Side-chain replacements in a minibinder against a DUF600 family protein

Our target is a DUF600 family protein from Burkholderiales, possibly a single domain of it. The site we are looking at consists of several strands, the loops around them and a stretch of helix.

Here is the target sequence: MKLPLSKFLTAAITVAGMVAPAPAQPVSQNMELMGAIAREIVNSGEPQGVDWVEVSAIFSLDADGDVNGSYGYVYDAQGQAHAAAFLEDPIEREVKAYRDWLLHKGRKGDKGLIKMLFQFNRQTRRVRADFEYEDPRRWQVTPANLDARIKELRPRLGTADGK

We start from this 86-residue minibinder: MIKIDAKAERIKDNIFIDFSVGGEVVSKVMLQKLSSGKYKLAQEVDAKYGVQFDPKDISVDGDILTFSVVDKDDNVLQRKTVDLSN

Predicted complex (target, then binder):
Amino acid sequence: MKLPLSKFLTAAITVAGMVAPAPAQPVSQNMELMGAIAREIVNSGEPQGVDWVEVSAIFSLDADGDVNGSYGYVYDAQGQAHAAAFLEDPIEREVKAYRDWLLHKGRKGDKGLIKMLFQFNRQTRRVRADFEYEDPRRWQVTPANLDARIKELRPRLGTADGK
Amino acid sequence: MIKIDAKAERIKDNIFIDFSVGGEVVSKVMLQKLSSGKYKLAQEVDAKYGVQFDPKDISVDGDILTFSVVDKDDNVLQRKTVDLSN
């Protein structure tokens, strides 16, 4: 009795579906938490004097979920990268809140993330977060890879055609 | 007392610091210069032997970098001064 229901229910909802007002989608918490990080990054005014479009912010976290390092780059409309670090209390609090939510959403005994790549485009309002749980060298910037890493970290959060 | 050696180099808006004990690199740190002109701890990896950079004690004056190295309990192990012009 558990196999064919979604197909037939979808068809029936389509006939009456003009009033499906309460979608039970939990994705809104994830988007709210990412939106809060993006909002605090914008509110920081960092980096000063740069009219950036996209950001890649890497956050390192300790075992308690507190931010203990941040680096990244903002990219202007011409694609020029500028170094930025987002170590400010409002940003760190929202990063910790998102990490804690992810941990509590997971199974008991799961590891907390140790690094987060947070990407945002302020024109399209698109966000992306990528998580690292084990390798502290993920996204590491070194003297040898600096220029290549800046290019690799550039977000692709524009329109569907990459503009 | 553990003797900690530090080697630092500035490249553009970044200061890279390698911490060594007995010739072994035991921590790699990157600082980034913010638009304000201040440097902040951006990245710290491979912190072995409880050797950590103190993110609250950074001073850059020209080519002179001063910082503290702490243990996991935030006790200052050493305070270092490095000439970035070398």
């Amino acid at each position: 009795m558990k196999l064919p229901l979604s197909k037939f229910l979808t068809a029936a909802i389509t006939v009456a579906g003009m009033v499906a007002p309460a979608p039970a989608q939990p994705v809104s918490q994830n988007m709210e938490l990412m939106g809060a990080i993006a909002r605090e990054i914008v509110n920081s005014g960092e980096p000063q004097g740069v009219d950036w479009v996209e950001v890649s912010a890497i956050f390192s976290l300790d075992a308690d979920g507190d931010v203990n390092g941040s680096y990244g780059y903002v990219y202007d409309a011409q694609g020029q990268a500028h170094a930025a670090a987002f170590l400010e209390d409002p940003i760190e609090r929202e990063v910790k809140a998102y990490r804690d939510w992810l941990l509590h959403k997971g199974r008991k005994g799961d590891k907390g993330l140790i690094k987060m790549l947070f990407q945002f485009n302020r024109q399209t309002r698109r966000v992306r977060a990528d998580f690292e749980y084990e390798d502290p060298r993920r996204w590491q910037v070194t003297p040898a890879n600096l220029d290549a890493r800046i290019k690799e970290l550039r977000p692709r959060l524009g329109t569907a055609d990459g503009k | 007392m553990i003797k900690i050696d530090a080697k630092a180099e500035r490249i553009k808006d970044n200061i890279f610091i390698d911490f060594s004990v007995g010739g072994e690199v035991v921590s790699k740190v990157m600082l980034q210069k913010l638009s304000s002109g201040k440097y902040k701890l951006a990245q710290e990896v491979d912190a072995k032997y409880g050797v950590q950079f103190d993110p609250k004690d950074i001073s850059v004056d020209g080519d002179i970098l001063t910082f503290s190295v702490v243990d996991k309990d935030d006790n200052v192990l050493q305070r270092k001064t490095v000439d970035l012009s070398n």

Every effect described here rests on how a structure prediction model rates the interface, so structures and outcomes alike are computed rather than measured.

In the starting model, the binder's third and fourth strands gather around target Y71, its first two strands meet target P143, and two of its loops form salt bridges with target R137 and D147. Each step alters the parent sequence, meaning the best design so far.

We begin with two replacements, F16L and S35W, and the modelled interaction gets weaker. Binder F16, on the second strand, lies against target V141, T142 and P143, while binder S35, in a loop, hydrogen-bonds to target E46 and the Q48 backbone. The variant cannot be placed reliably. Leucine may cover less surface and tryptophan may crowd a polar contact, but we cannot separate the two.

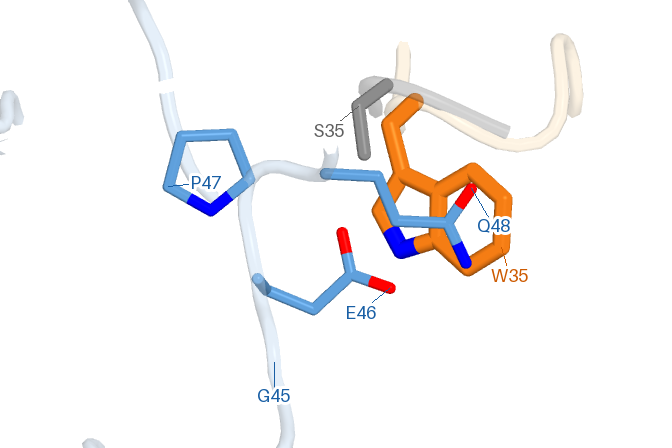
S35W laid onto the parent's pose near target E46, P47 and Q48, with the old side chain gray, the new one orange and target residues blue. Only one of the repeated predictions is pictured each time, with dashes for its possible hydrogen bonds; the discussion ignores those that don't recur across predictions.

Next comes Q43I, on the fourth strand, which is predicted to be deleterious. The glutamine rests against target Y71 and Q140 and hydrogen-bonds to Y71 and the V141 backbone. We have no dependable pose for isoleucine, but its side chain cannot make hydrogen bonds, which may explain the loss.

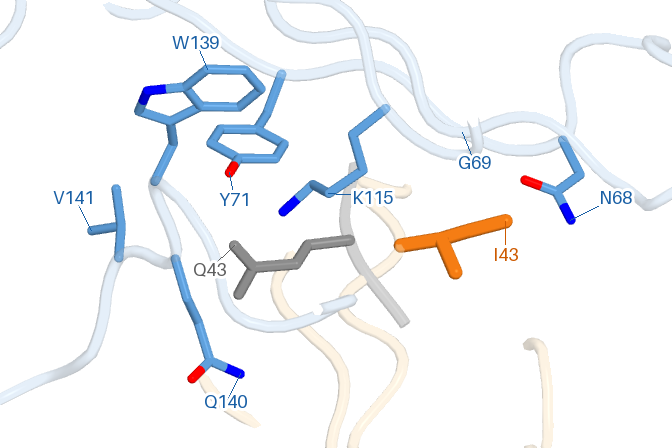
Q43I beside target Y71, K115, Q140 and V141.

Pairing K33L with Q43M also brings a predicted loss. Binder K33, on the third strand, only grazes target A83, and the variant's placement is uncertain. Methionine is flexible like glutamine but lacks its amide, so the result fits a need for polarity at binder position 43, although K33L could contribute.

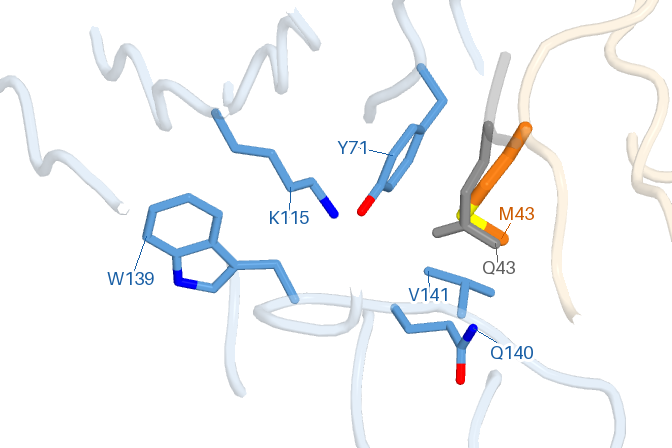
Q43M among target Y71, K115, Q140 and V141.

With A42I, the modelled interface deteriorates sharply. Binder A42, on the fourth strand, makes a backbone-to-backbone hydrogen bond with target S70 and sits against Y71. No convincing pose emerges for the variant. Where two backbones come this close, there is probably little room for a branched side chain.

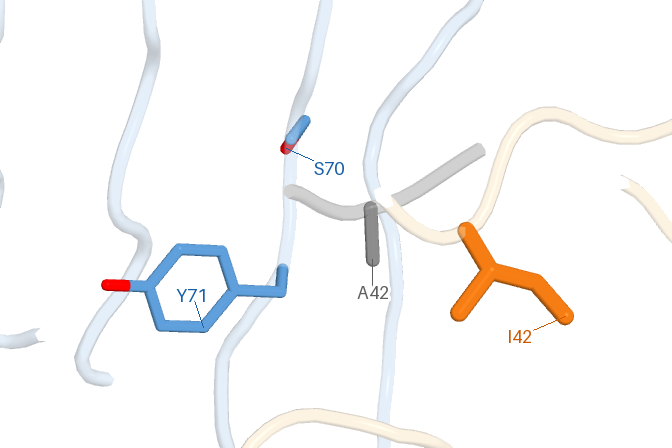
A42I laid onto the parent's pose, next to target S70 and Y71.

Now take F16T together with K40F: the predicted loss is large. We give up the binder's ring over target V141, T142 and P143, and also the fourth-strand lysine that leans on target L87. Either change could be responsible, and there is no trustworthy pose to help us decide.

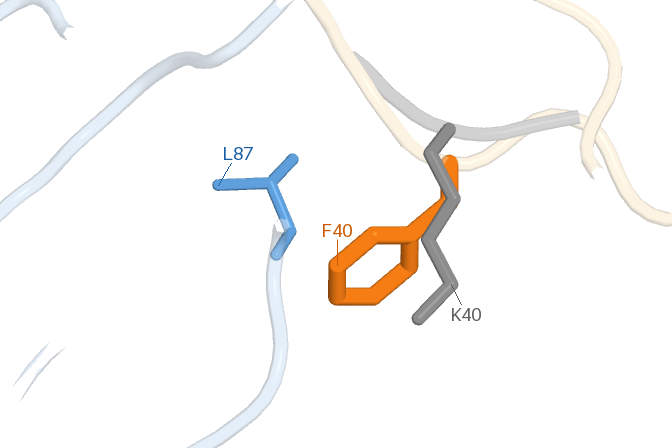
K40F laid onto the parent's pose, beside target L87.

L34A shortens a side chain on the third strand, and the modelled interaction gets stronger. Leucine rests on target A85, whereas alanine only brushes A85 and E46. Elsewhere, binder N14 gains packing and a hydrogen bond with target Y73, and binder Q32 reaches target A84, though binder S35 loses two hydrogen bonds and its contact with target P47. Perhaps the smaller residue lets the binder settle differently. L34A enters the parent sequence.

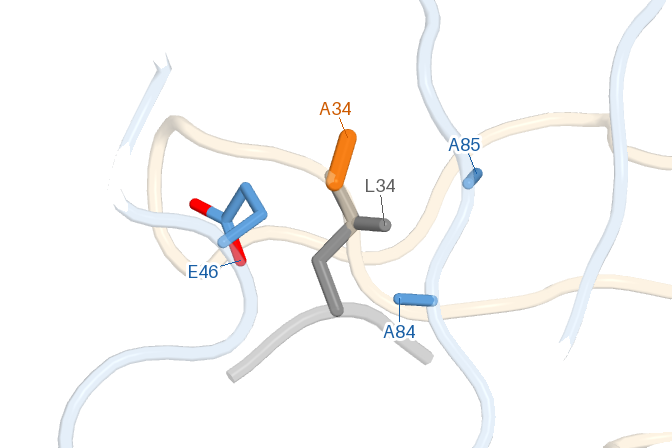
L34A with target E46, A84 and A85.

The next step, L41F on the fourth strand, gives a predicted loss. Leucine hardly reaches target L87, while phenylalanine lies against target N68 and G69. Salt bridges appear from binder K40 and D46 to target E88 and R137, respectively, but the recently gained contacts with target Y73 and A84 disappear. That may be an unfavorable trade.

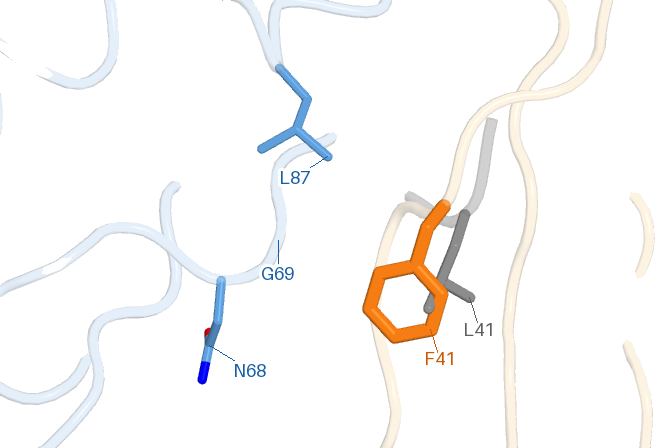
L41F near target N68, G69 and L87.

When we try Q43E, the modelled interface deteriorates. Glutamate stays against target Y71 and Q140 but exchanges the hydrogen bond to the V141 backbone for a salt bridge with target K115. Binder N14 and F16 pick up target L146, and binder Q32 loses target A84. In this setting, the new charge pair apparently does not repay what is lost.

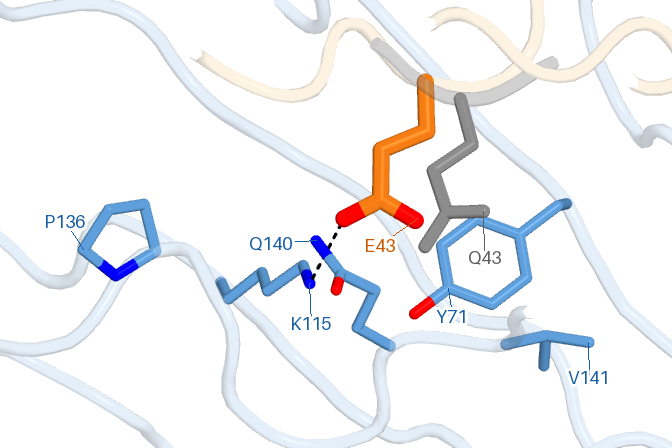
Q43E with target Y71, K115, Q140 and V141.

K33F is predicted to be strongly deleterious. In the current parent, binder K33 shares a backbone hydrogen bond with target A85. Phenylalanine could in principle keep that bond, and the variant has no reliable placement, so the contacts leave this result unexplained.

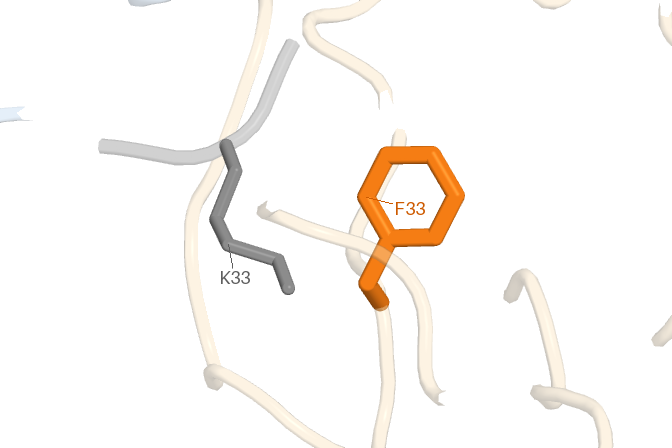
K33F laid onto the parent's pose, with no target residue close enough to be drawn.

With V45I, on the fourth strand, the modelled interface improves. Both residues make the same backbone hydrogen bond to target Q140, so the contacts do not tell us why an extra carbon helps. The parent sequence now carries L34A and V45I.

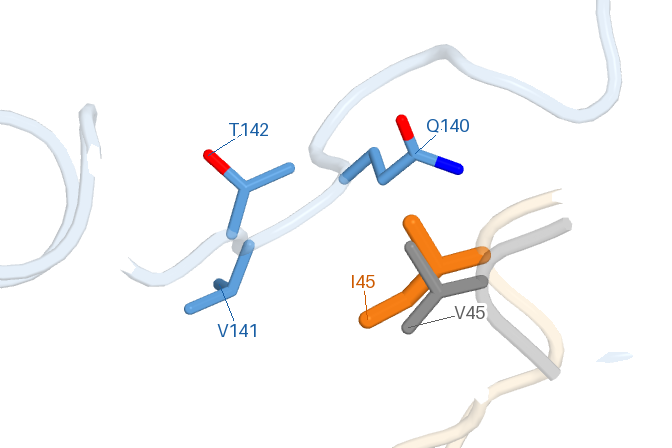
V45I alongside target Q140, V141 and T142.

On this parent we return to Q43E, and the modelled interaction gets much weaker. Glutamate again pairs with target K115, and binder N14 and F16 again reach target L146. This time the residue loses its packing against target Q140 as well as its bond to the V141 backbone, which may add to the cost.

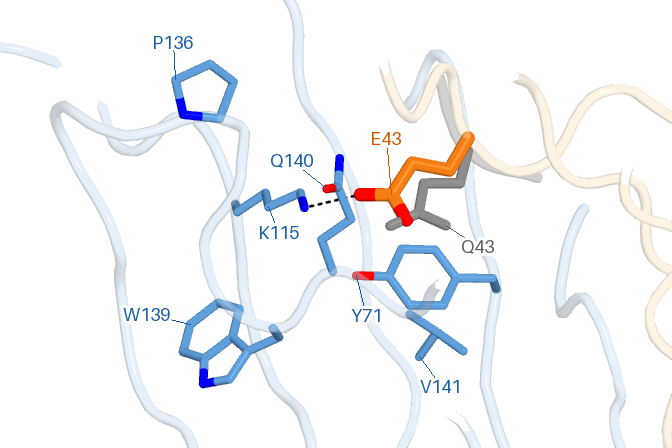
Q43E surrounded by target Y71, K115, W139, Q140 and V141.

L41F on the same parent produces a large predicted loss. A marginal contact with target L87 gives way to packing on G69 alone, and binder N14 stops packing against target Y73. These modest changes do not readily account for the size of the effect.

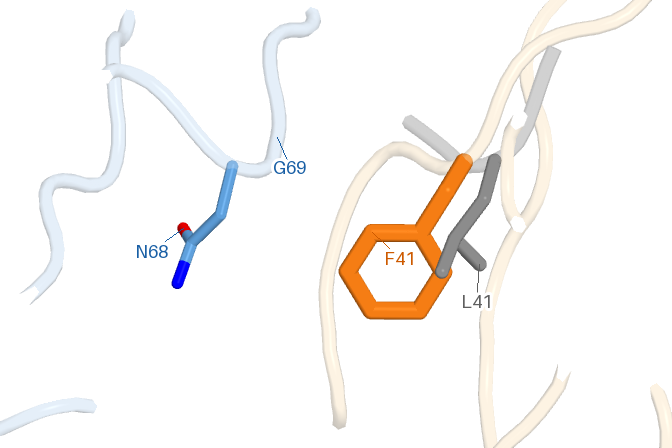
L41F next to target N68 and G69.

Now we combine L41F and Q43E, and the result is a predicted gain. Binder F41 covers target N68 and G69, while binder E43 rests on target Y71 and pairs with K115, giving up Q140 and V141. Binder D13 reaches target A83, binder F16 reaches target L146, and binder S35 swaps packing on target E46 for a backbone hydrogen bond to it. Binder N14 loses its packing on target Y73, and binder K33 its bond to target A85.

Remember that each replacement alone is predicted to be strongly deleterious on this very parent. Two positions apart on a strand, these side chains should point the same way, and together they may favor a fit that neither supports alone. Both join the parent sequence.

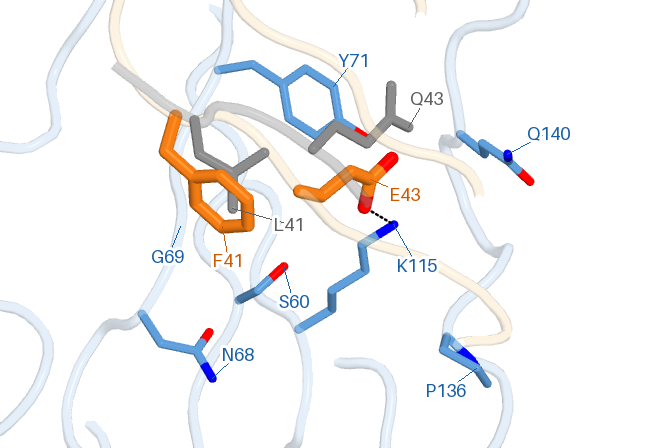
L41F and Q43E with target N68, G69, Y71 and K115.

D46E lengthens an acidic side chain in a binder loop, and the modelled interface deteriorates markedly. Aspartate forms a salt bridge with target R137, whereas glutamate finds no lasting partner. Binder S35 also shifts from target Q48 toward E88, and binder K12 leaves target L146, although binder K33 regains its bond to target A85. The charge is unchanged, so reach and geometry seem to matter.

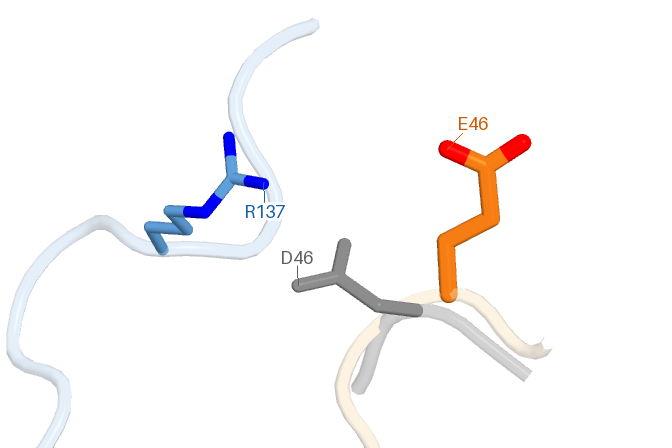
Binder D46E beside target R137.

For Q32F, on the third strand, the predicted loss is large. Glutamine sits against target Y71 and A83 and hydrogen-bonds to the G72 backbone. Phenylalanine spreads across target Y71 to Y73 and A83 to A85, but that bond goes, as does the one from binder N14 to target Y73. Broader packing appears to be a poor substitute for these polar interactions.

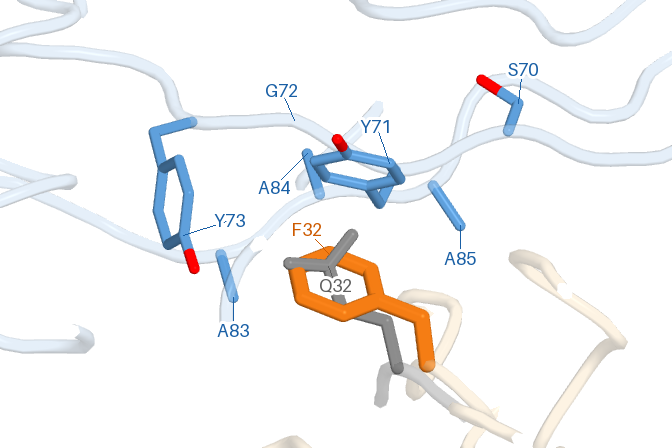
Q32F among target Y71, G72, Y73, A83, A84 and A85.

With F41K, the modelled interaction gets far weaker. Where the ring lies on target N68 and G69, lysine only skims them and L87. Binder S35 also loses its hold on target Q48 and its backbone bond to target E46. This fits the idea that glutamate at binder position 43 depends on a well-packed ring at 41.

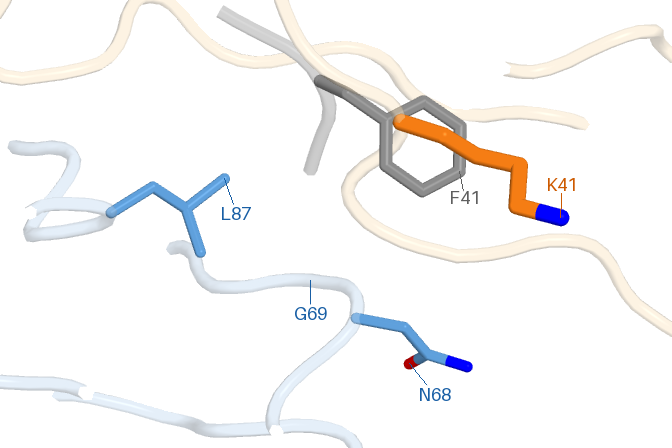
F41K near target N68, G69 and L87.

The best design overall carries L34A, L41F, Q43E and V45I. Its interface is modelled with confidence and represents a large predicted gain over the start.

Here is its sequence: MIKIDAKAERIKDNIFIDFSVGGEVVSKVMLQKASSGKYKFAEEIDAKYGVQFDPKDISVDGDILTFSVVDKDDNVLQRKTVDLSN

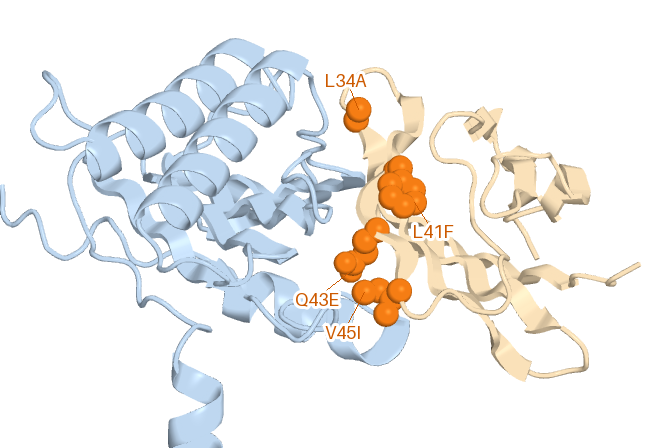
The whole final complex, with the target pale blue, the binder pale orange and side chains that differ from the start as orange spheres.

So what does this target want from a binder? Around target Y71, the predictions favor a small residue at binder position 42, where the backbones pair, and a hydrogen-bonding glutamine at 32. They favor phenylalanine at binder 41 over target N68 and G69, and glutamate at binder 43 opposite target K115, but only as a pair. On the binder's flanks they prefer alanine at 34, isoleucine at 45 and aspartate at 46, the last facing target R137.

The best model also keeps binder I11, F16 and M30 on the largely hydrophobic surface around target V141, P143 and L146. Binder K12 and K40 pair with target D147 and E88, and binder N14 and S35 supply hydrogen bonds, though none of these positions is tested alone.

The predictions argue against bulk at binder 42, a nonpolar side chain at 43, phenylalanine at 32 or 33, lysine at 41 and a longer acid at 46. They also favor judging neighboring replacements together, since an added contact or salt bridge does not by itself ensure a predicted gain.